# Review of antibody Fv variants against a helix-turn-helix domain-containing protein

The target was a helix-turn-helix domain-containing protein from Bacilli.

Target sequence: MYLTIDQTAEYLNLPVHEIQRLIRENQIRIVTVDDEILIYQEQFNLFLKEMEKKKRERDEFLSTPIPEDPDIKDED

Starting Fv, numbered sequentially along each chain: VH: QVQLVQSGAEVKKPGSSVKVSCKASGGTFSKGLISWVRQAPGQGLEYLGYIYIKYDLANYNEKFKGRVTITADKSTSTAYMELSSLRSEDTAVYYCARISIPEKPGTNFKSVWGQGTMVTVSS VL: DVVMTQSPLSLPVTLGQPASISCRSSQSVLDEEGDNFLNWFQQRPGQSPRRLIYKASNRESGVPDRFSGSGSGTDFTLKISRVEAEDVGVYYCMQSLELLYTFGQGTKLEIK

The predicted pose of the binder on its target:
């Protein structure tokens, strides 16, 4: 499935200027159809899988208490 | 339908710069992709780069070592190509074009080329 | 870079006879959806190029049906079933799978 630049930004939850940078740096495959830059969606499958894994690992790490400073224990 | 009209012929000395304009009419200029292509006398076509006007996103053929800059002015529906540090080898006809591919067969989409701008670089 | 190689580079043809031009790419121009991003352009003497064929085999609007394109992947052919005087010029293939686009060297078609 092909996405526009705006749709790719929405799909990846990234700013449009990051998609533009990826294009400028030849980091993603693009085609042009009907005067529109189109991006094949499936090229991001592995990237998205790795990003979800790293998010879970970060969330687990950040939930660990830091006992060195009492202010860190403020439970609100 | 889009039409592309380019600026007139230029005679330049080595080491100077040239800026070729490409004015679009009869279309949605602000959304399109404009390509720049040159052709030296008796030679084939060489792709220089493009600008995707909606995002002001340009990219260039590495052969020109940063000597080419492609811009657009949405208020005048005009794209520009500037080539600096001109050499005699840059003598060519320079074209702007809208040559993106139709999505489906049977559409009335057509490619459009400007009339070309002759740039002559000589002492 | 995708290198496009045409043959022949010079093609003298008798009026009314067929003509055939080959184009080979250094890597496949077939996209992930099965479309071949290969185009053919014609440049008549003293004129800007115009597109004849897109996606290997689709004629652009207004192109006579004596022009046809075929091929897939890396090997493509443009055919003119019956050459007419107005067909004189240089023909270019161009890949459009990857920006920046690349052209073949051109094939000069002349009437014998």
């Amino acid at each position: 499935m092909y996405l526009t630049i705006d749709q790719t930004a929405e799909y990846l939850n990234l700013p449009v200027h990051e998609i533009q940078r990826l294009i400028r740096e030849n980091q993603i495959r693009i085609v042009t159809v009907d005067d529109e830059i189109l991006i094949y969606q499936e090229q991001f499958n592995l990237f998205l899988k790795e990003m979800e894994k790293k998010k879970r690992e970060r969330d687990e790490f950040l939930s660990t208490p830091i006992p060195e400073d009492p202010d860190i224990k403020d439970e609100d | 339908q889009v039409q592309l009209v380019q600026s007139g012929a230029e005679v330049k000395k080595p080491g100077s710069s040239v800026k070729v304009s490409c004015k679009a009419s009869g279309g949605t200029f602000s959304k399109g992709l404009i390509s720049w292509v040159r052709q030296a006398p008796g030679q084939g076509l060489e792709y220089l780069g493009y600008i995707y006007i909606k995002y002001d996103l340009a990219n260039y053929n590495e052969k020109f070592k940063g000597r080419v800059t492609i811009t657009a002015d949405k208020s005048t529906s005009t794209a520009y190509m500037e080539l600096s540090s001109l050499r005699s080898e840059d003598t060519a006809v320079y074209y702007c074009a809208r040559i993106s591919i139709p999505e489906k067969p049977g559409t009335n989409f057509k490619s459009v080329w400007g009339q070309g701008t002759m740039v002559t670089v000589s002492s | 870079d995708v290198v496009m190689t045409q043959s022949p580079l010079s093609l003298p043809v008798t009026l009314g006879q067929p003509a055939s031009i080959s184009c080979r790419s250094s890597q496949s121009v077939l996209d992930e959806e099965g479309d071949n991003f290969l185009n053919w352009f014609q440049q008549r003497p003293g004129q800007s190029p115009r597109r004849l064929i897109y996606k290997a085999s689709n004629r652009e609007s207004g192109v006579p049906d004596r022009f046809s394109g075929s091929g897939s992947g890396t090997d493509f052919t443009l055919k003119i079933s019956r050459v007419e005087a107005e067909d004189v010029g240089v023909y270019y293939c161009m890949q459009s799978l990857e920006l920046l686009y690349t052209f073949g060297q051109g094939t000069k078609l002349e009437i014998k």

All structures and effects described here were predicted by computation, and none was measured in an experiment.

Step 1. The starting design, as the first reference, received two VH changes: Y to W at position 55 and E to P at position 103. VH Y55 had rested against target I5, V16 and Q20 and hydrogen-bonded to D6, while VH E103 had met target V33 and D34. The pair gave a predicted loss and was dropped. No reliable pose emerged, leaving tryptophan's bulk and proline's backbone restrictions as possible causes.

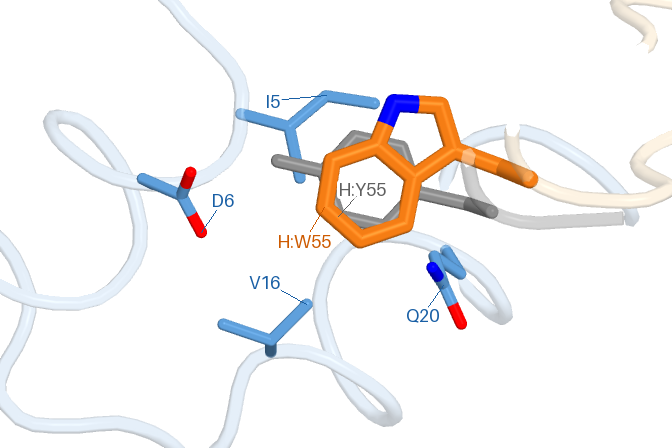
VH Y to W at position 55 near target I5, D6, V16 and Q20, with the old side chain gray, the new one orange and target residues blue. Here and below, any dashes link polar atoms that lie close in one sampled model; the text counts only contacts that most of the models share.

Step 2. VH was changed from L to N at position 33 and from Y to R at position 52. The leucine had touched target T32, and the tyrosine had covered target I5 and I37 while hydrogen-bonding to E36. These changes were predicted to destabilize the complex, so the reference stood. The variant could not be placed with confidence, but polar replacements may have served this largely nonpolar patch poorly.

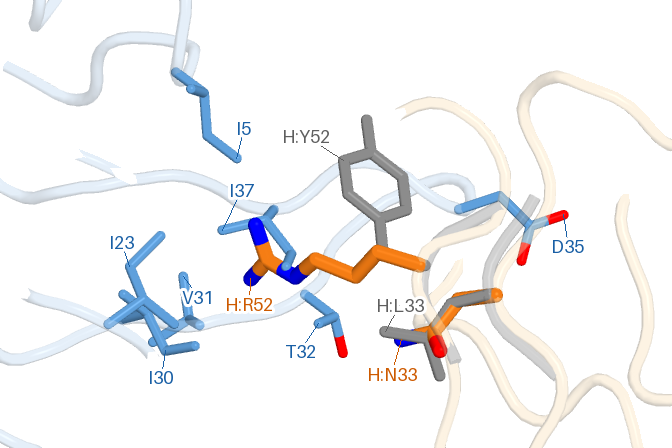
VH L to N at position 33 and Y to R at position 52, overlaid on the reference pose near target I5, T32 and I37.

Step 3. This step combined G to Y at position 32 with I to N at position 101, both in VH. The glycine had only grazed target D35, and the isoleucine's backbone had hydrogen-bonded to that of target D34. A predicted loss followed, and neither change was kept. Without a dependable pose, the contacts offered no explanation.

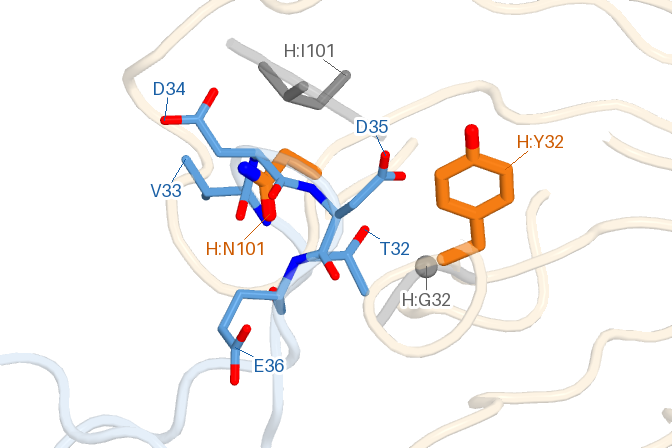
VH G to Y at position 32 and I to N at position 101, overlaid on the reference pose beside target T32 through E36.

Step 4. In CDR-H3, VH went from E to R at position 103. The glutamate had lain against target V33 and made a backbone hydrogen bond to D34, with the two acidic side chains close together. The change was predicted to improve binding and entered the reference. Arginine preserved both contacts, so the benefit probably came from removing charge repulsion beside the target's acidic loop.

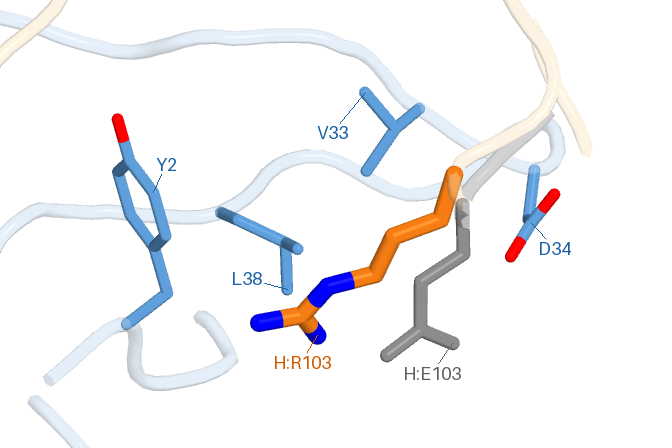
VH E to R at position 103, with target Y2, V33, D34 and L38.

Step 5. Further along CDR-H3 came F to Y at position 109 of VH, where the ring had leaned on target D34. The result was a predicted loss, and phenylalanine stayed. Tyrosine gave up that packing and only brushed target D35. Its hydroxyl may have been hard to accommodate without displacing the ring.

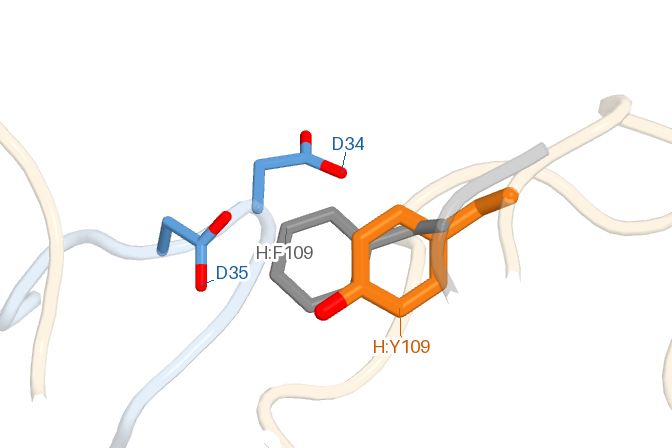
VH F to Y at position 109, beside target D34 and D35.

Step 6. Two VH neighbors in CDR-H2 changed, K to R at position 54 and Y to D at position 55. The lysine had formed a salt bridge with target D6, and the tyrosine had contacted target I5, D6, V16 and Q20. Together they were predicted to stabilize the complex, and both were carried forward. VH R54 kept the bridge, while VH D55 touched and hydrogen-bonded to target Q20. Elsewhere, VH G32 gained a backbone hydrogen bond with target D35, VH S100 stopped packing there, and VH N59 lost its bond to the target R24 backbone. Polar partners may have suited these helical residues, though this step could not separate the two changes.

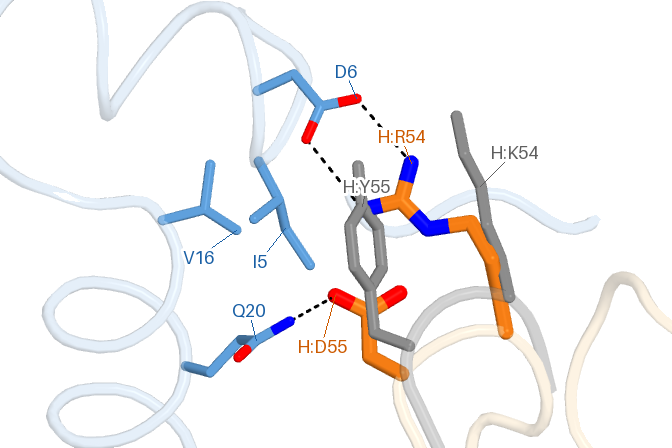
VH K to R at position 54 and Y to D at position 55, with target I5, D6, V16 and Q20.

Step 7. VH received D to R at position 55 and S to K at position 100. The aspartate had hydrogen-bonded to target Q20, and the serine to target D35. The predicted loss was large, and the reference was retained. No trustworthy pose was obtained; either long cationic side chain might have crowded a site that had held a short polar one.

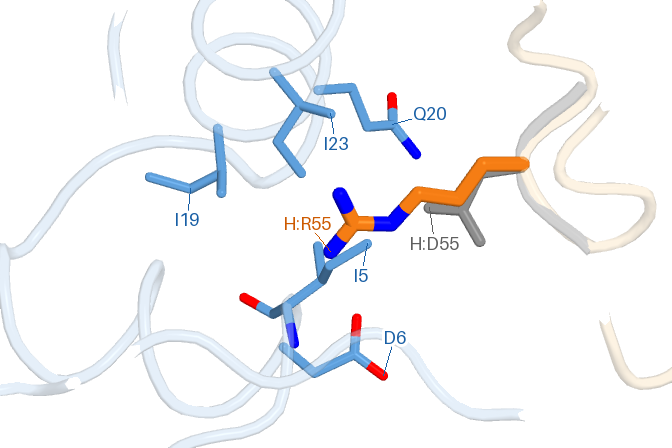
VH D to R at position 55, overlaid on the reference pose near target I5, D6, Q20 and I23.

Step 8. The next VH changes were D to Y at position 55 and F to N at position 109. The aspartate had engaged target Q20, while the phenylalanine had lain across target D34 and D35. This combination was predicted to impair binding and was set aside. Tyrosine recovered its original contacts, and asparagine replaced the ring's packing with a hydrogen bond to target D34. VH G32 lost its bond to target D35, and VH Y52 its packing against target E36. Reduced coverage of the acidic loop was a plausible cause, although neither change was isolated.

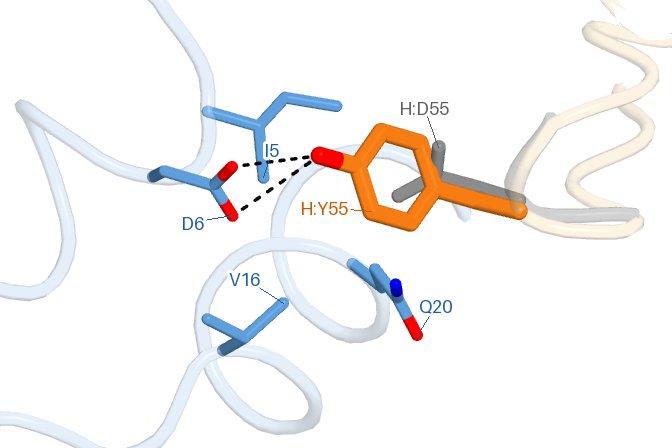
VH D to Y at position 55, with target I5, D6, V16 and Q20.

Step 9. I to V at position 101 of VH was paired with F to K at position 37 of VL. Both old side chains had touched target V33; the isoleucine had also bonded backbone to backbone with target D34, and the phenylalanine had reached target V31. The pair was predicted to destabilize the complex severely and was discarded. Valine kept only the backbone bond, lysine scarcely reached target V33, the pose shifted, and VH G32 lost its bond. Stripping hydrophobic cover from the two strand valines was the likely cost.

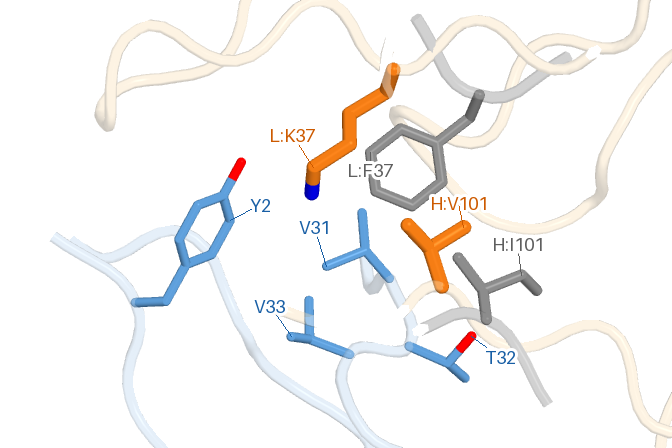
VH I to V at position 101 and VL F to K at position 37, with target Y2, V31, T32 and V33.

Step 10. VL took E to F at position 33 and Y to S at position 101. The glutamate had rested on target Y2, and the tyrosine had lightly touched target T32. A large predicted loss left the reference as it was. Phenylalanine spread over target M1, Y2 and Y40, serine found no lasting partner, and VH contacts around target D35 rearranged. The contacts did not readily explain the result, though the tyrosine may have supported neighboring loops.

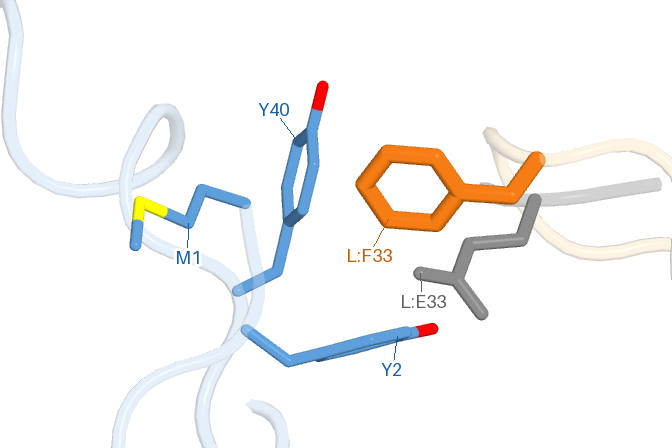
VL E to F at position 33, with target M1, Y2 and Y40.

Step 11. VH was changed from R to K at position 54, where arginine had bridged to target D6. The change was predicted to impair binding greatly, so arginine remained. Lysine lost the bridge and made only glancing contact with target E36. Lysine had reached target D6 when VH Y55 was its neighbor, so arginine's longer reach and broader hydrogen bonding appeared important at least alongside VH D55.

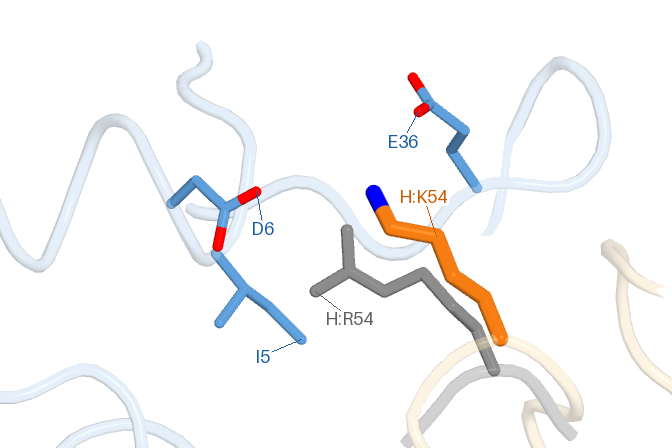
VH R to K at position 54, with target I5, D6 and E36.

Step 12. G to R at position 32 accompanied D to Y at position 55 in VH. The glycine had shared a backbone hydrogen bond with target D35, and the aspartate had bonded to target Q20. The outcome was a large predicted loss, and both changes were dropped. Arginine merely skimmed target D35, while tyrosine regained target I5, D6, V16 and Q20. VH Y50, Y52 and R98 also added contacts, so the interface gave no clear reason for the loss.

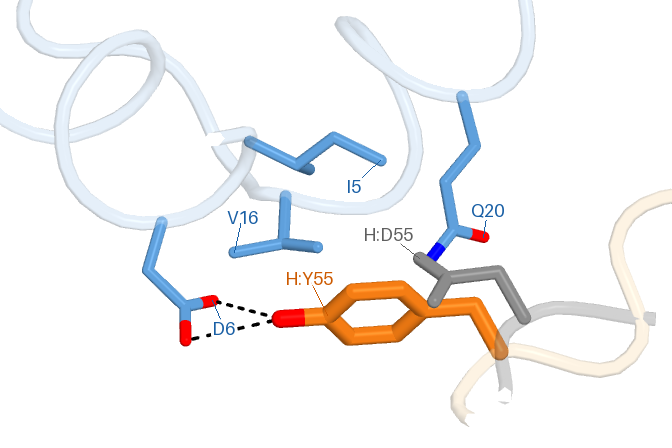
VH D to Y at position 55, shown against target I5, D6, V16 and Q20.

Step 13. In CDR-L3, VL went from L to R at position 97, which had made only faint contact with target I30 and V31. This was predicted to destabilize the complex strongly and was not adopted. The arginine sat near target R29, and VH G32 lost its bond to target D35. Repulsion between the two arginines was the likeliest explanation.

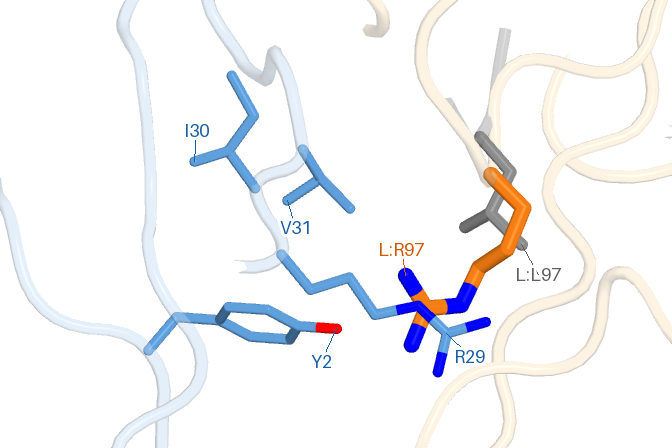
VL L to R at position 97, with target Y2, R29, I30 and V31.

Step 14. VH received R to S at position 98, whose arginine had formed a salt bridge with target D35. Predicted binding was essentially unchanged, and the reference kept arginine. Serine hardly reached target D35 and VH G32 lost its bond there, but VH L33 settled against target D35 and E36, and VH S100 bonded to the target D35 backbone. These contacts may have compensated for the missing bridge.

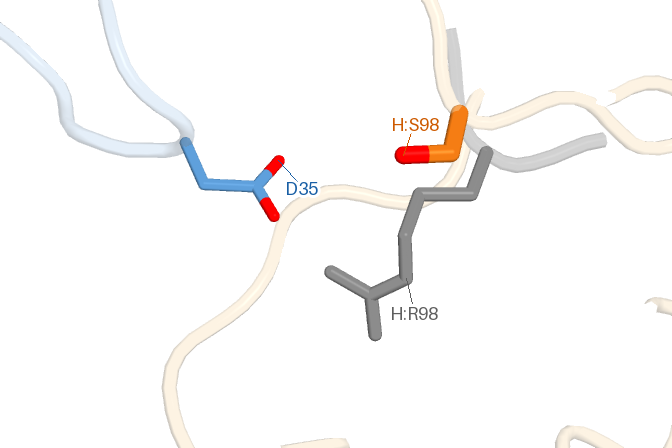
VH R to S at position 98, beside target D35.

Step 15. Each chain took one change, G to L at position 32 in VH and E to P at position 32 in VL. The glycine had bonded to the target D35 backbone, and the glutamate had lain against target Y40. The pair produced a predicted gain and became the reference. Leucine only brushed target D35, and proline kept the contact with target Y40. Meanwhile VH L33 and R98 gained packing against target D35, and VH Y52 a hydrogen bond to target E36. Stiffer loops may have positioned these residues better, but neither change could be credited alone.

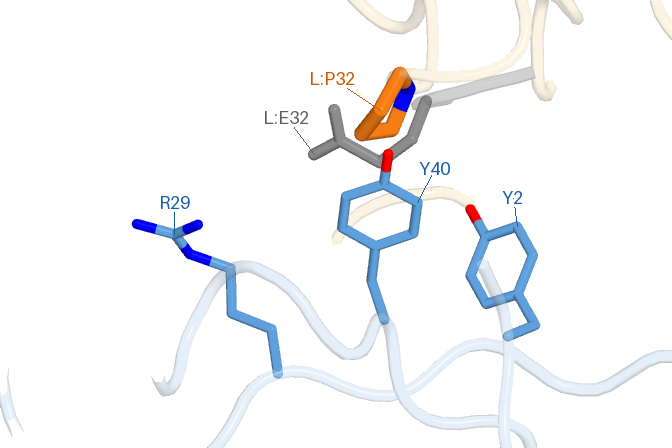
VL E to P at position 32, with target Y2, R29 and Y40.

Step 16. VH was changed from L to Q at position 33 and from Y to K at position 52. The leucine had contacted target T32 and D35, and the tyrosine target I5, E36 and I37. A large predicted loss ruled the pair out. Glutamine kept the packing and added a hydrogen bond to target T32, while lysine touched target I37 and bonded to the D35 backbone. The pose moved, however, breaking the bridge from VH R54 to target D6 and reducing packing by VH D55 and S100. The aromatic ring may have helped hold CDR-H2 in place.

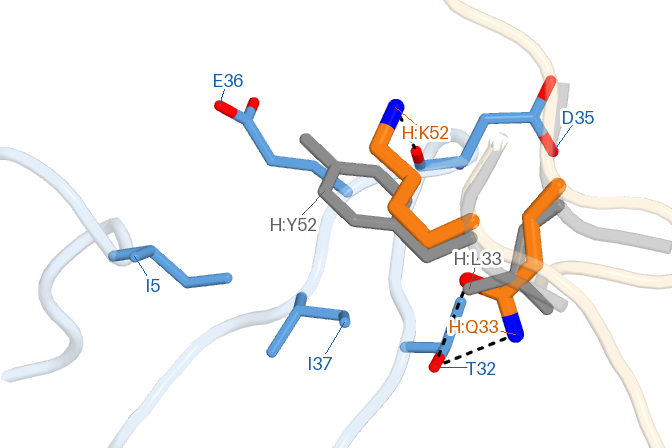
VH L to Q at position 33 and Y to K at position 52, with target I5, T32, D35, E36 and I37.

Step 17. The change was F to R at position 109 of VH, where the ring had covered target D34 and D35. Its predicted effect was about neutral, and phenylalanine was retained. Arginine still lay against target D34 and formed salt bridges with both aspartates. Charge attraction apparently made up for the ring without surpassing it.

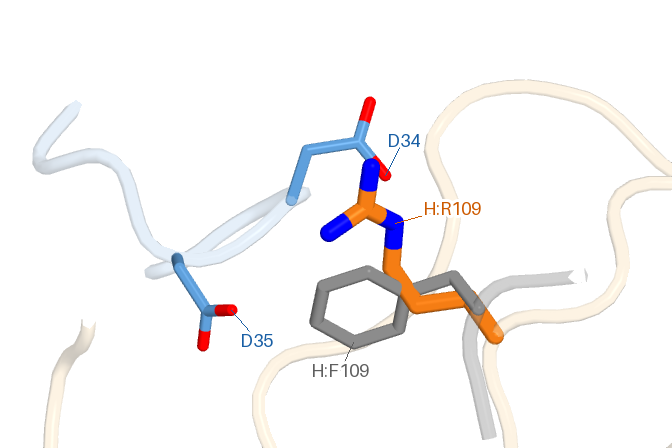
VH F to R at position 109, beside target D34 and D35.

Step 18. VH took L to G at position 33 and Y to T at position 52. The leucine had sat against target T32 and D35, and the tyrosine against target I5, E36 and I37. The changes were predicted to impair binding, and the reference stood. Glycine made a backbone hydrogen bond to target D35, while threonine reached only target I37. VH R54 switched its bridge from target D6 to E36, and VH D55 let go of target Q20. The smaller residues probably left CDR-H2 less well supported against the helices.

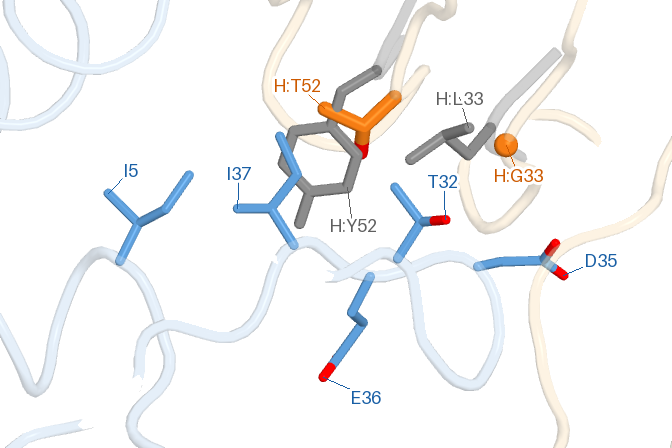
VH L to G at position 33 and Y to T at position 52, with target I5, T32, D35, E36 and I37.

The best design overall was the reference from step 15, a large predicted gain over the start. It carried VH L32, R54, D55 and R103, together with VL P32.

Its sequence: VH: QVQLVQSGAEVKKPGSSVKVSCKASGGTFSKLLISWVRQAPGQGLEYLGYIYIRDDLANYNEKFKGRVTITADKSTSTAYMELSSLRSEDTAVYYCARISIPRKPGTNFKSVWGQGTMVTVSS VL: DVVMTQSPLSLPVTLGQPASISCRSSQSVLDPEGDNFLNWFQQRPGQSPRRLIYKASNRESGVPDRFSGSGSGTDFTLKISRVEAEDVGVYYCMQSLELLYTFGQGTKLEIK

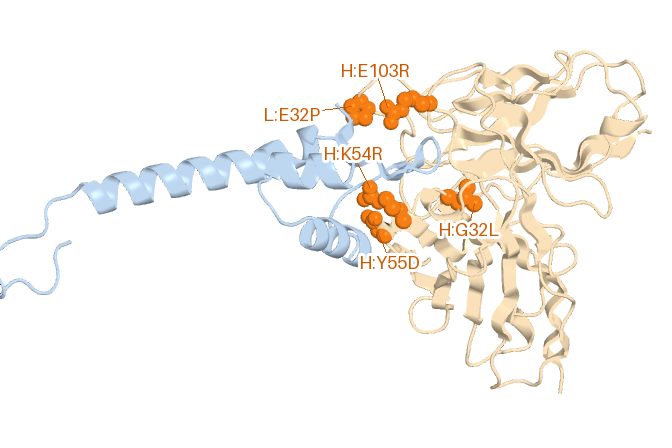
The whole final complex, with the target pale blue, the binder pale orange and side chains that differ from the start as orange spheres.

The predictions favored a binder that covered the target's strands with nonpolar side chains: VH Y50 and Y52 on target I37, VH L33 on target T32, VH I101 on target V33, and VL F37 on target V31. VH I101 also paired its backbone with target T32 and D34. Polar or smaller replacements at VH 33, 52 and 101 and at VL 37 and 101 brought predicted losses, although all were tested in pairs.

Around that core, the predictions favored matching the local charge. At the target's helices, this meant arginine at VH 54 for target D6, beside a short aspartate at VH 55 for target Q20. At the target's acidic D34 and D35, it meant arginine over glutamate at VH 103, and phenylalanine or arginine over tyrosine at VH 109, while VH 98 tolerated serine. Leucine at VH 32 and proline at VL 32 were favored as a pair. The clearest single changes to avoid were lysine at VH 54 alongside VH D55, and arginine at VL 97 near target R29.